# Mutating a nanobody against a bacterial SMI1/KNR4 family protein

The target is a bacterial SMI1/KNR4 family protein, or possibly one domain of it. Its binding site spans strands, loops and helical residues, mixing acidic side chains with nonpolar patches.

Target sequence: MDILTRYLEAYESVIRGPVDAEVADAILTRHGVSNGSYRSWLLASGGGPIGPDWYDGVEELQQSQEKFKEEKWNVAGFVIGWDGAGNPIVLSNGGKILIEDHNFGGIHELAESFDELLAANIR

Starting binder, a 121-residue nanobody: QVQLQESGGGLVQAGGSLRLSCAASGTSVSDNLNGWYRQAPGKEREFVAAITRLGSTNYADSVKGRFTISRDNAKNTVYLQMNSLKPEDTAVYYCAVKAVVGDGFRYEYYWGQGTQVTVSS

Backbone model:
Amino acid sequence: MDILTRYLEAYESVIRGPVDAEVADAILTRHGVSNGSYRSWLLASGGGPIGPDWYDGVEELQQSQEKFKEEKWNVAGFVIGWDGAGNPIVLSNGGKILIEDHNFGGIHELAESFDELLAANIR
Amino acid sequence: QVQLQESGGGLVQAGGSLRLSCAASGTSVSDNLNGWYRQAPGKEREFVAAITRLGSTNYADSVKGRFTISRDNAKNTVYLQMNSLKPEDTAVYYCAVKAVVGDGFRYEYYWGQGTQVTVSS
């Protein structure tokens, strides 16, 4: 059973559910996002938690990019979520999942890829 | 009641090495973002190194290649191996933890009391 299917089974009660590919792709294309693993997760889940952190659905993604730009974070990438302390979680151009932490300080790698982020948070 | 206890600081000559330890209780280092910070007199605290829950490491440019962060989950301890020490590395070194509390989605940040590192020229 693949990683995405295992994630969906583990998180079924807390995710928002599938979304239309045309809706998701409009936002992803606008922001130049071509990551297949992230796209597949967004389509199937519609947003929700992965481990301890919340990840945006299609309804939040555009607002999160605007907030990210206005708050002038140092990390570069497409915001895919926010942790419970208000720190942005981003998908970098290289496919790494990064977080910038305003209390702890610094930019940290949560996972080498989106698939790894999912795999590390399935129980 | 998370507690962090640093040890391993001291006086060392330039070019020397020290290994700092941060023993944690009340939280598991394998579940957390763990890090080291330092503060020299009259300066702001600065980031030194961090290791994520998945084992990814990050270093300040000033220490990259000389310092190594690691952890031993069985001992619930985080380490900072400091090689090729320079006088500008002189500071109080603090370990820090960003820990998930409760059933998730909340974080608390904990800091140790610090250990002095002095590098003589």

All structures and binding outcomes here are computed, not measured. Numbering runs sequentially along each chain, without an antibody scheme. Mutations are always in the binder, and each variant is compared with its parent, the best design so far.

## p.Tyr107Lys

Problem: In CDR3, binder Tyr107 hydrogen-bonds to target Asp53 and rests against Asp83 and Gly84. Assume p.Tyr107Lys is introduced. Is binding predicted to drop?

Solution: Yes, it is predicted to drop sharply, and no reliable binding pose emerges. Although lysine's charge complements the aspartates, it probably cannot replace the ring's packing and the hydroxyl's placement. The parent stays.

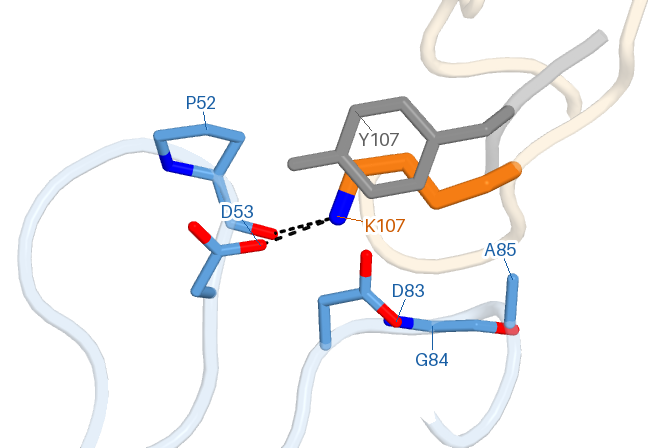
The p.Tyr107Lys site, with the old side chain gray, the new one orange and target residues, including Asp53, Asp83 and Gly84, blue. Here and below, any dashes link polar atoms that lie close in one sampled model; the discussion ignores those that don't recur across predictions.

## p.Ser28Ile, p.Ser56Tyr and p.Val100Gly

Problem: Binder Ser28 in CDR1 has no steady target contact, Ser56 in CDR2 touches target Glu109, and Val100 in CDR3 touches target Pro52. Would p.Ser28Ile, p.Ser56Tyr and p.Val100Gly together hurt binding?

Solution: No, they are predicted to help, and this variant becomes the parent. Tyr56 lies across target Glu109, Ala111, Glu112 and Glu116, hydrogen-bonding to the last. Binder Ile28 and Gly100 make no lasting contact. Tyrosine's greater reach is the likeliest explanation, though this variant cannot separate the three mutations.

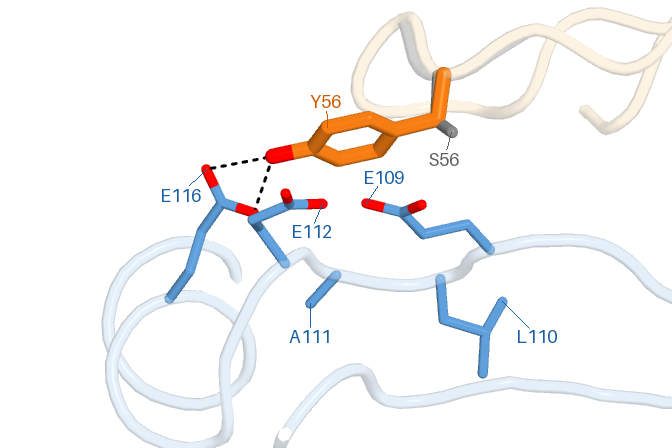
The p.Ser56Tyr site beside target Glu109, Ala111, Glu112 and Glu116.

## p.Asp31Ile and p.Arg106Asp

Problem: Neither Asp31 in CDR1 nor Arg106 in CDR3 consistently touches the target. A quick check on p.Asp31Ile with p.Arg106Asp: gain, loss or wash?

Solution: A predicted gain, so both carry forward. Asp106 only grazes target Gly84, and Ile31 has no steady partner. Elsewhere, binder Trp111 gains contact with target Phe104 as binder Leu33 loses it, and binder Lys98 packs less against target Asp101. These shifts do not clearly explain the gain.

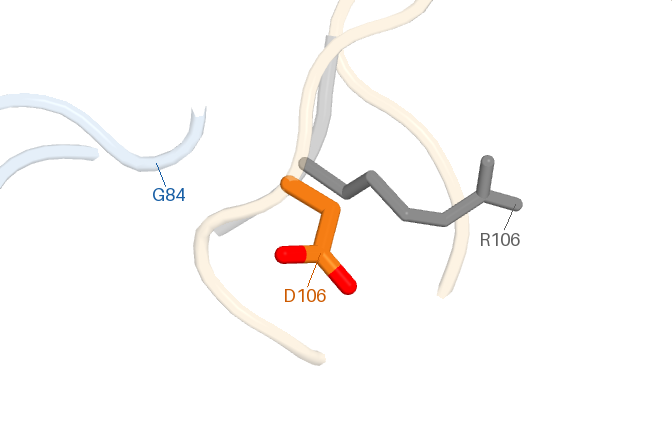
The p.Arg106Asp site beside target Gly84.

## p.Tyr109Asn

Problem: In CDR3, binder Tyr109 nestles among target Ala85, Asp101, Asn103 and Phe104, hydrogen-bonding to Asn87 and Asp101. Would dropping p.Tyr109Asn from the panel mean missing a better binder?

Solution: No, predicted binding declines steeply, and the parent stays. The variant cannot be placed confidently. Asparagine can form hydrogen bonds, but is probably too short to reach the same partners or fill the ring's space.

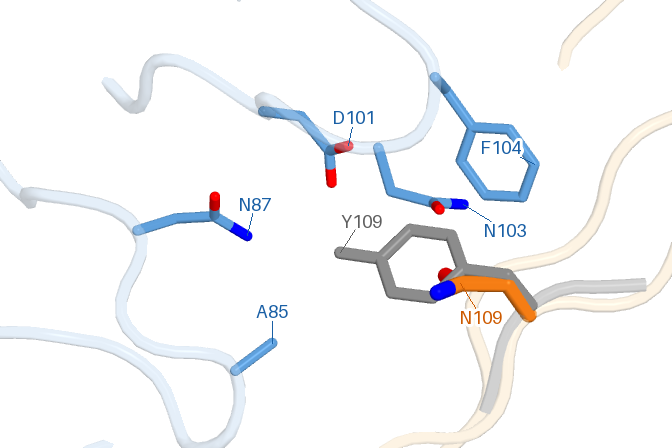
The p.Tyr109Asn site among target Ala85, Asn87, Asp101, Asn103 and Phe104.

## p.Tyr107Thr and p.Tyr109Val

Problem: Binder Tyr107 hydrogen-bonds to target Asp53, and binder Tyr109 to target Asn87 and Asp101. Do p.Tyr107Thr and p.Tyr109Val strengthen the binder's hold?

Solution: No, modelled binding gets far weaker, with no dependable pose, and neither is kept. These short, branched side chains probably leave gaps where the two rings sit in the parent.

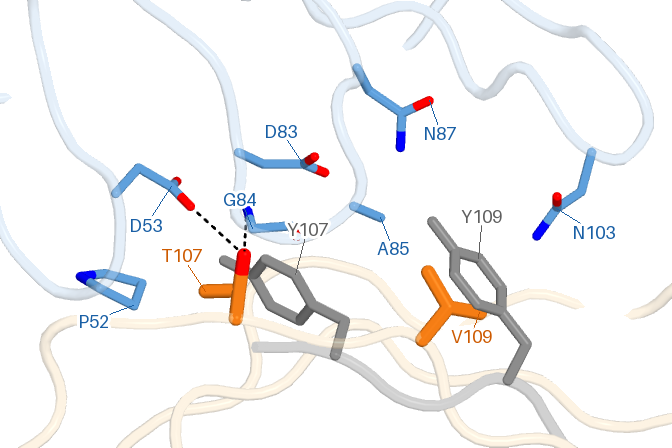
The p.Tyr107Thr and p.Tyr109Val sites with target Asp53, Asp83, Gly84 and Asn87.

## p.Asn34Met

Problem: Binder Asn34 in CDR1 has no stable contact with the target. Assume p.Asn34Met is introduced. Is binding predicted to drop?

Solution: No, it is predicted to rise, making this variant the parent. Met34 has no stable target contact either, but its neighbour Leu33 now meets target Asp101 and Phe104, while binder Phe105 loses contact with target Asp53. The effect seems indirect: nonpolar methionine may pack better within the nanobody and reposition CDR1.

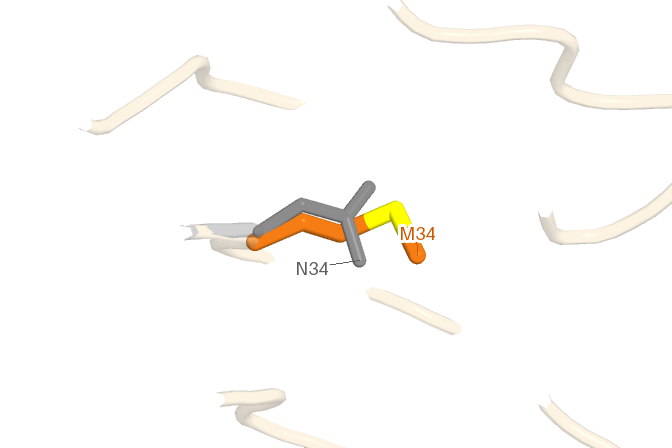
The p.Asn34Met site, with no target residue close enough to draw.

## p.Tyr109Thr

Problem: Binder Tyr109 still lies against target Phe104 and hydrogen-bonds to Asn87 and Asp101. Would p.Tyr109Thr hurt how the binder sticks?

Solution: Yes, it is predicted to hurt badly, leaving no trustworthy pose, so the parent stays. Threonine keeps a hydroxyl but holds it near the backbone, suggesting that tyrosine's length and ring matter too.

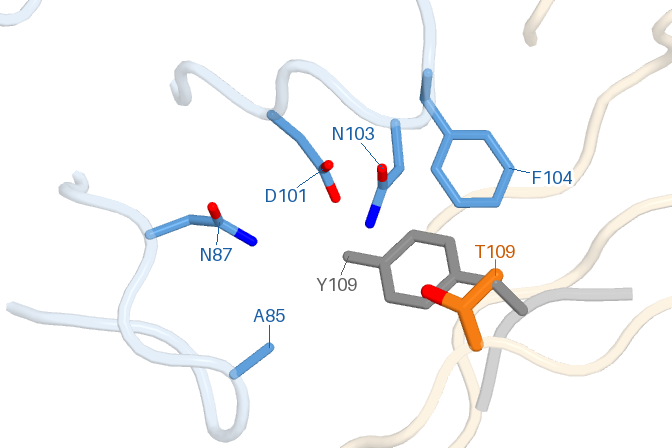
The p.Tyr109Thr site with target Asn87, Asp101 and Phe104.

## p.Leu54Val, p.Tyr109Leu and p.Tyr110Glu

Problem: Binder Leu54 in CDR2 contacts target Ala111, Glu116 and Ala120. In CDR3, Tyr109 sits against target Asp101 and Phe104, and Tyr110 just brushes the latter. Are p.Leu54Val, p.Tyr109Leu and p.Tyr110Glu together a gain, a loss or a wash?

Solution: A large predicted loss, without a reliable pose, and none is kept. Leucine cannot supply tyrosine's side-chain hydrogen bonds, which may be explanation enough. The smaller Val54, or Glu110's negative charge near an acidic site, could also contribute.

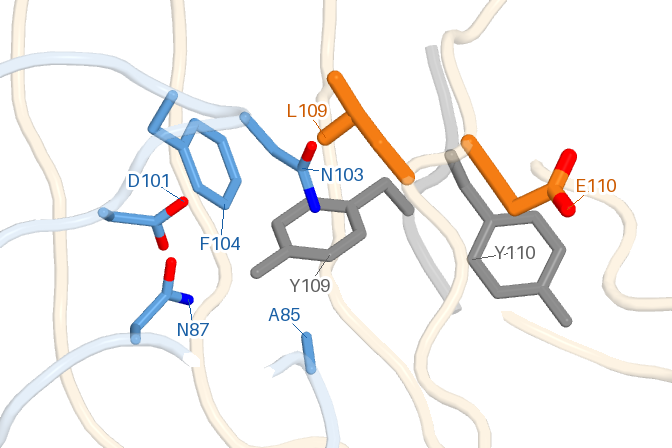
The p.Tyr109Leu and p.Tyr110Glu sites with target Asn87, Asp101 and Phe104.

## p.Leu54Phe, p.Tyr107Gly and p.Tyr109Pro

Problem: Binder Leu54 touches target Ala111 and Ala120, while binder Tyr107 and Tyr109 engage the target around Asp83 and Asp101. Would discarding the combination of p.Leu54Phe, p.Tyr107Gly and p.Tyr109Pro mean missing a better binder?

Solution: No, computed binding falls far below that of the parent, which stays. No convincing complex emerges. Glycine and proline remove both tyrosine rings and may distort CDR3, obscuring any effect of Phe54.

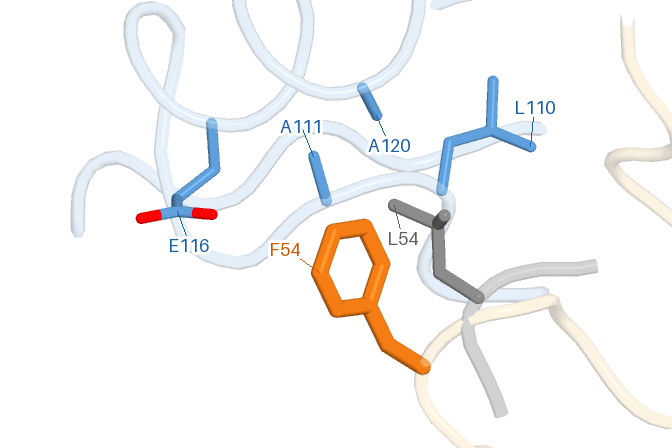
The p.Leu54Phe site beside target Leu110, Ala111, Glu116 and Ala120.

## p.Leu33Phe and p.Tyr56Asn

Problem: Binder Leu33 in CDR1 touches target Asp101, Phe104 and His108, and binder Tyr56 covers target Glu109, Ala111, Glu112 and Glu116. Do p.Leu33Phe and p.Tyr56Asn strengthen binding?

Solution: No, predicted binding gets much weaker, and neither is kept. Phe33 retains target Phe104 and His108 but not Asp101, and Asn56 offers only a hydrogen bond to target Glu109. Among other shifts, binder Thr52 loses its hydrogen bond to that glutamate's backbone. Reduced CDR2 packing is a plausible cause, though the bulkier Phe33 may share responsibility.

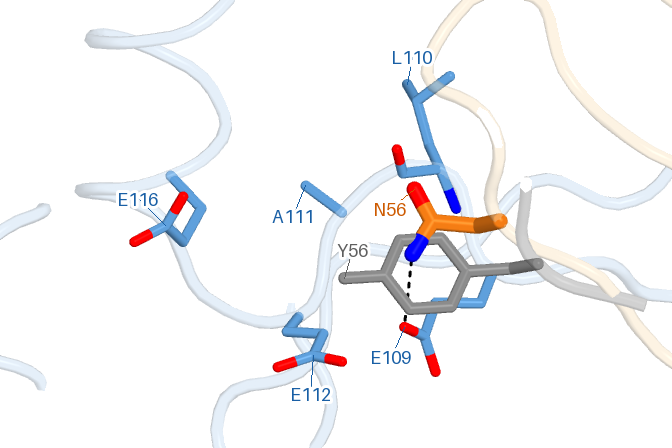
The p.Tyr56Asn site beside target Glu109, Ala111, Glu112 and Glu116.

## p.Leu54Tyr, p.Phe105Tyr and p.Tyr109Met

Problem: Binder Phe105 in CDR3 leans on target Pro49, Pro52 and Trp54. Binder Leu54 meets target Ala111 and Ala120, and binder Tyr109 hydrogen-bonds to target Asn87 and Asp101. Assume p.Leu54Tyr, p.Phe105Tyr and p.Tyr109Met are introduced. Is binding predicted to drop?

Solution: Yes, a steep drop is predicted, with no credible pose, and the parent stays. Methionine lacks both ring and hydroxyl, so the result fits the other replacements of Tyr109. The accompanying mutations cannot be judged separately here.

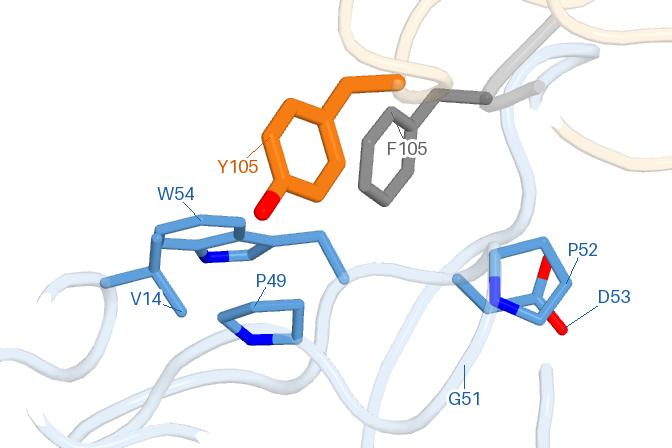
The p.Phe105Tyr site beside target Pro49, Pro52 and Trp54.

## p.Tyr56Gly

Problem: Binder Tyr56 stretches over target Glu109, Ala111 and Glu112 to hydrogen-bond with Glu116. Would p.Tyr56Gly hurt binding?

Solution: Yes, it is predicted to hurt, so tyrosine stays. Gly56 scarcely reaches target Glu109, and a new contact between binder Thr52 and target His108 apparently does not compensate. This lone mutation indicates that Tyr56 itself contributes, probably through its broad packing and hydrogen bond.

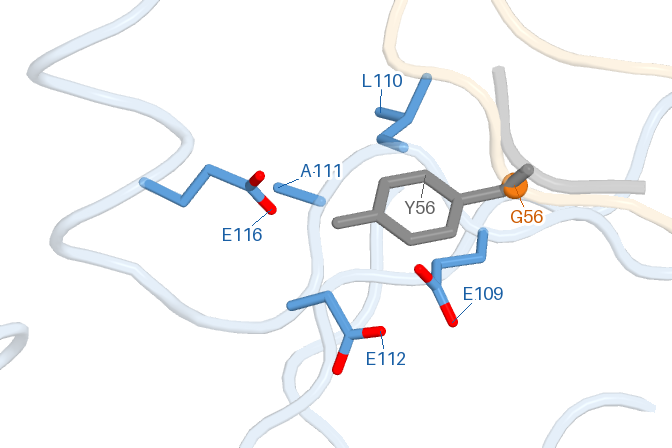
The p.Tyr56Gly site beside target Glu109, Ala111, Glu112 and Glu116.

## p.Ile31Glu and p.Tyr56Gly

Problem: Binder Ile31 has no steady target partner, while binder Tyr56 spans the patch around target Glu109 and Glu116. A quick check on p.Ile31Glu with p.Tyr56Gly: gain, loss or wash?

Solution: A large predicted loss, with no reliable pose, and neither is kept. Because p.Tyr56Gly alone costs less, Glu31 appears to add harm. Repulsion from the acidic target is possible and would fit the earlier gain when binder Asp31 is replaced, but no contact demonstrates it.

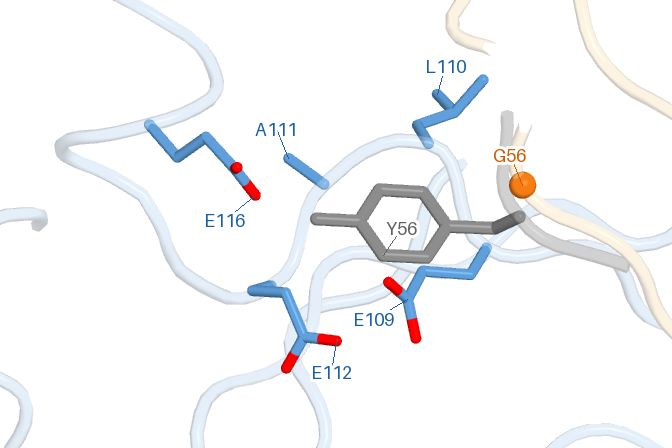
The p.Tyr56Gly site in this variant, with target Glu109, Ala111 and Glu116.

## p.Tyr56Asn and p.Val101Thr

Problem: Binder Tyr56 contacts target Glu109, Ala111, Glu112 and Glu116, whereas Val101 in CDR3 has no consistent target contact. Would setting aside p.Tyr56Asn with p.Val101Thr mean missing a better binder?

Solution: No, expected binding declines sharply, and the parent stays. The pose becomes uncertain. Losing the tyrosine ring probably contributes, as in the other Asn56 variant, and the more polar Thr101 might unsettle CDR3.

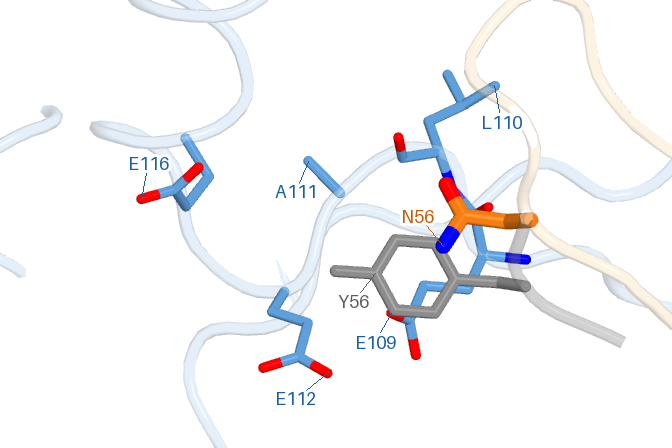
The p.Tyr56Asn site in this variant, with target Glu109, Glu112 and Glu116.

## p.Leu54Tyr

Problem: Binder Leu54 rests on target Ala111, Glu116 and Ala120. Does p.Leu54Tyr alone strengthen the binder's hold?

Solution: No, predicted binding stays roughly where it is, and the parent keeps leucine. Tyr54 touches target Leu110, Ala120 and Asn121, hydrogen-bonding to the last. Binder Arg53 gains contact with target Pro52, but binder Tyr56 loses packing against target Glu116. The gains and losses seem to cancel.

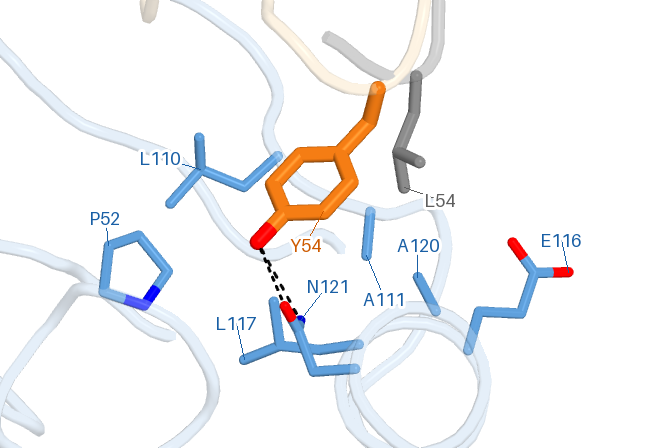
The p.Leu54Tyr site with target Leu110, Ala111, Glu116, Ala120 and Asn121.

## p.Lys98Leu and p.Phe105Val

Problem: In CDR3, binder Lys98 forms salt bridges with target Asp83 and Asp101, and binder Phe105 covers target Pro49, Pro52 and Trp54. Assume p.Lys98Leu and p.Phe105Val are introduced. Is binding predicted to drop?

Solution: Yes, it is predicted to drop greatly, and neither is kept. Uncharged Leu98 merely skims the two aspartates and their surroundings, while Val105 only brushes target Gly84. Losing the salt bridges and the aromatic packing probably both matter, in unknown proportions.

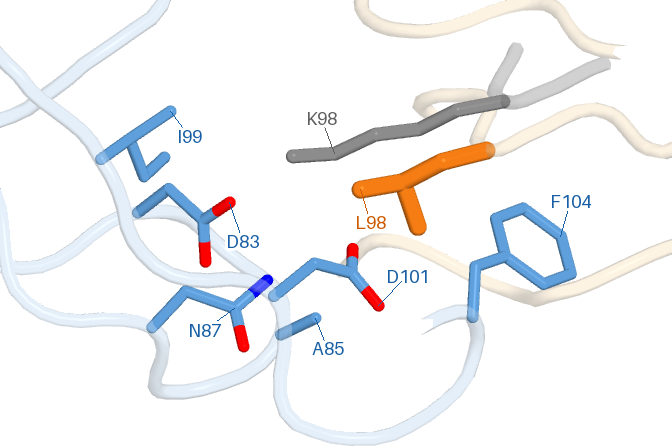
The p.Lys98Leu site among target Asp83, Asn87, Asp101 and Phe104.

## The final design

The best design carries p.Ser28Ile, p.Asp31Ile, p.Asn34Met, p.Ser56Tyr, p.Val100Gly and p.Arg106Asp. It is predicted to bind far better than the starting nanobody, through a confidently modelled interface.

Final sequence: QVQLQESGGGLVQAGGSLRLSCAASGTIVSINLMGWYRQAPGKEREFVAAITRLGYTNYADSVKGRFTISRDNAKNTVYLQMNSLKPEDTAVYYCAVKAGVGDGFDYEYYWGQGTQVTVSS

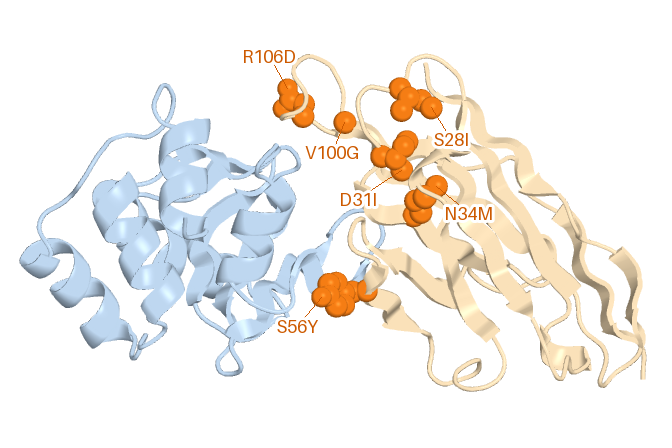
The final complex, with the target pale blue, the binder pale orange and side chains that differ from the start as orange spheres.

## What does this target want from a binder?

The predictions favor tyrosines at binder positions 107 and 109, where rings supply packing and hydroxyls can reach target Asp53, Asn87 and Asp101. The favored interface also places positive Lys98 between target Asp83 and Asp101, and aromatic Phe105 against target Pro49, Pro52 and Trp54. Binder Leu33, Tyr37, Ala96, Tyr109 and Trp111 surround target Phe104 with nonpolar surface.

In CDR2, the predictions favor Tyr56 for its reach from target Glu109 to Glu116, while binder position 54 accepts leucine or tyrosine. Residues without steady target contacts count too: methionine is preferred to asparagine at binder position 34, and isoleucine probably to an acidic residue at 31.

The predictions argue against replacing Tyr107 or Tyr109, shrinking Tyr56, or removing Lys98 and Phe105 together. Even at this acidic site, a positive charge does not make up for losing Tyr107.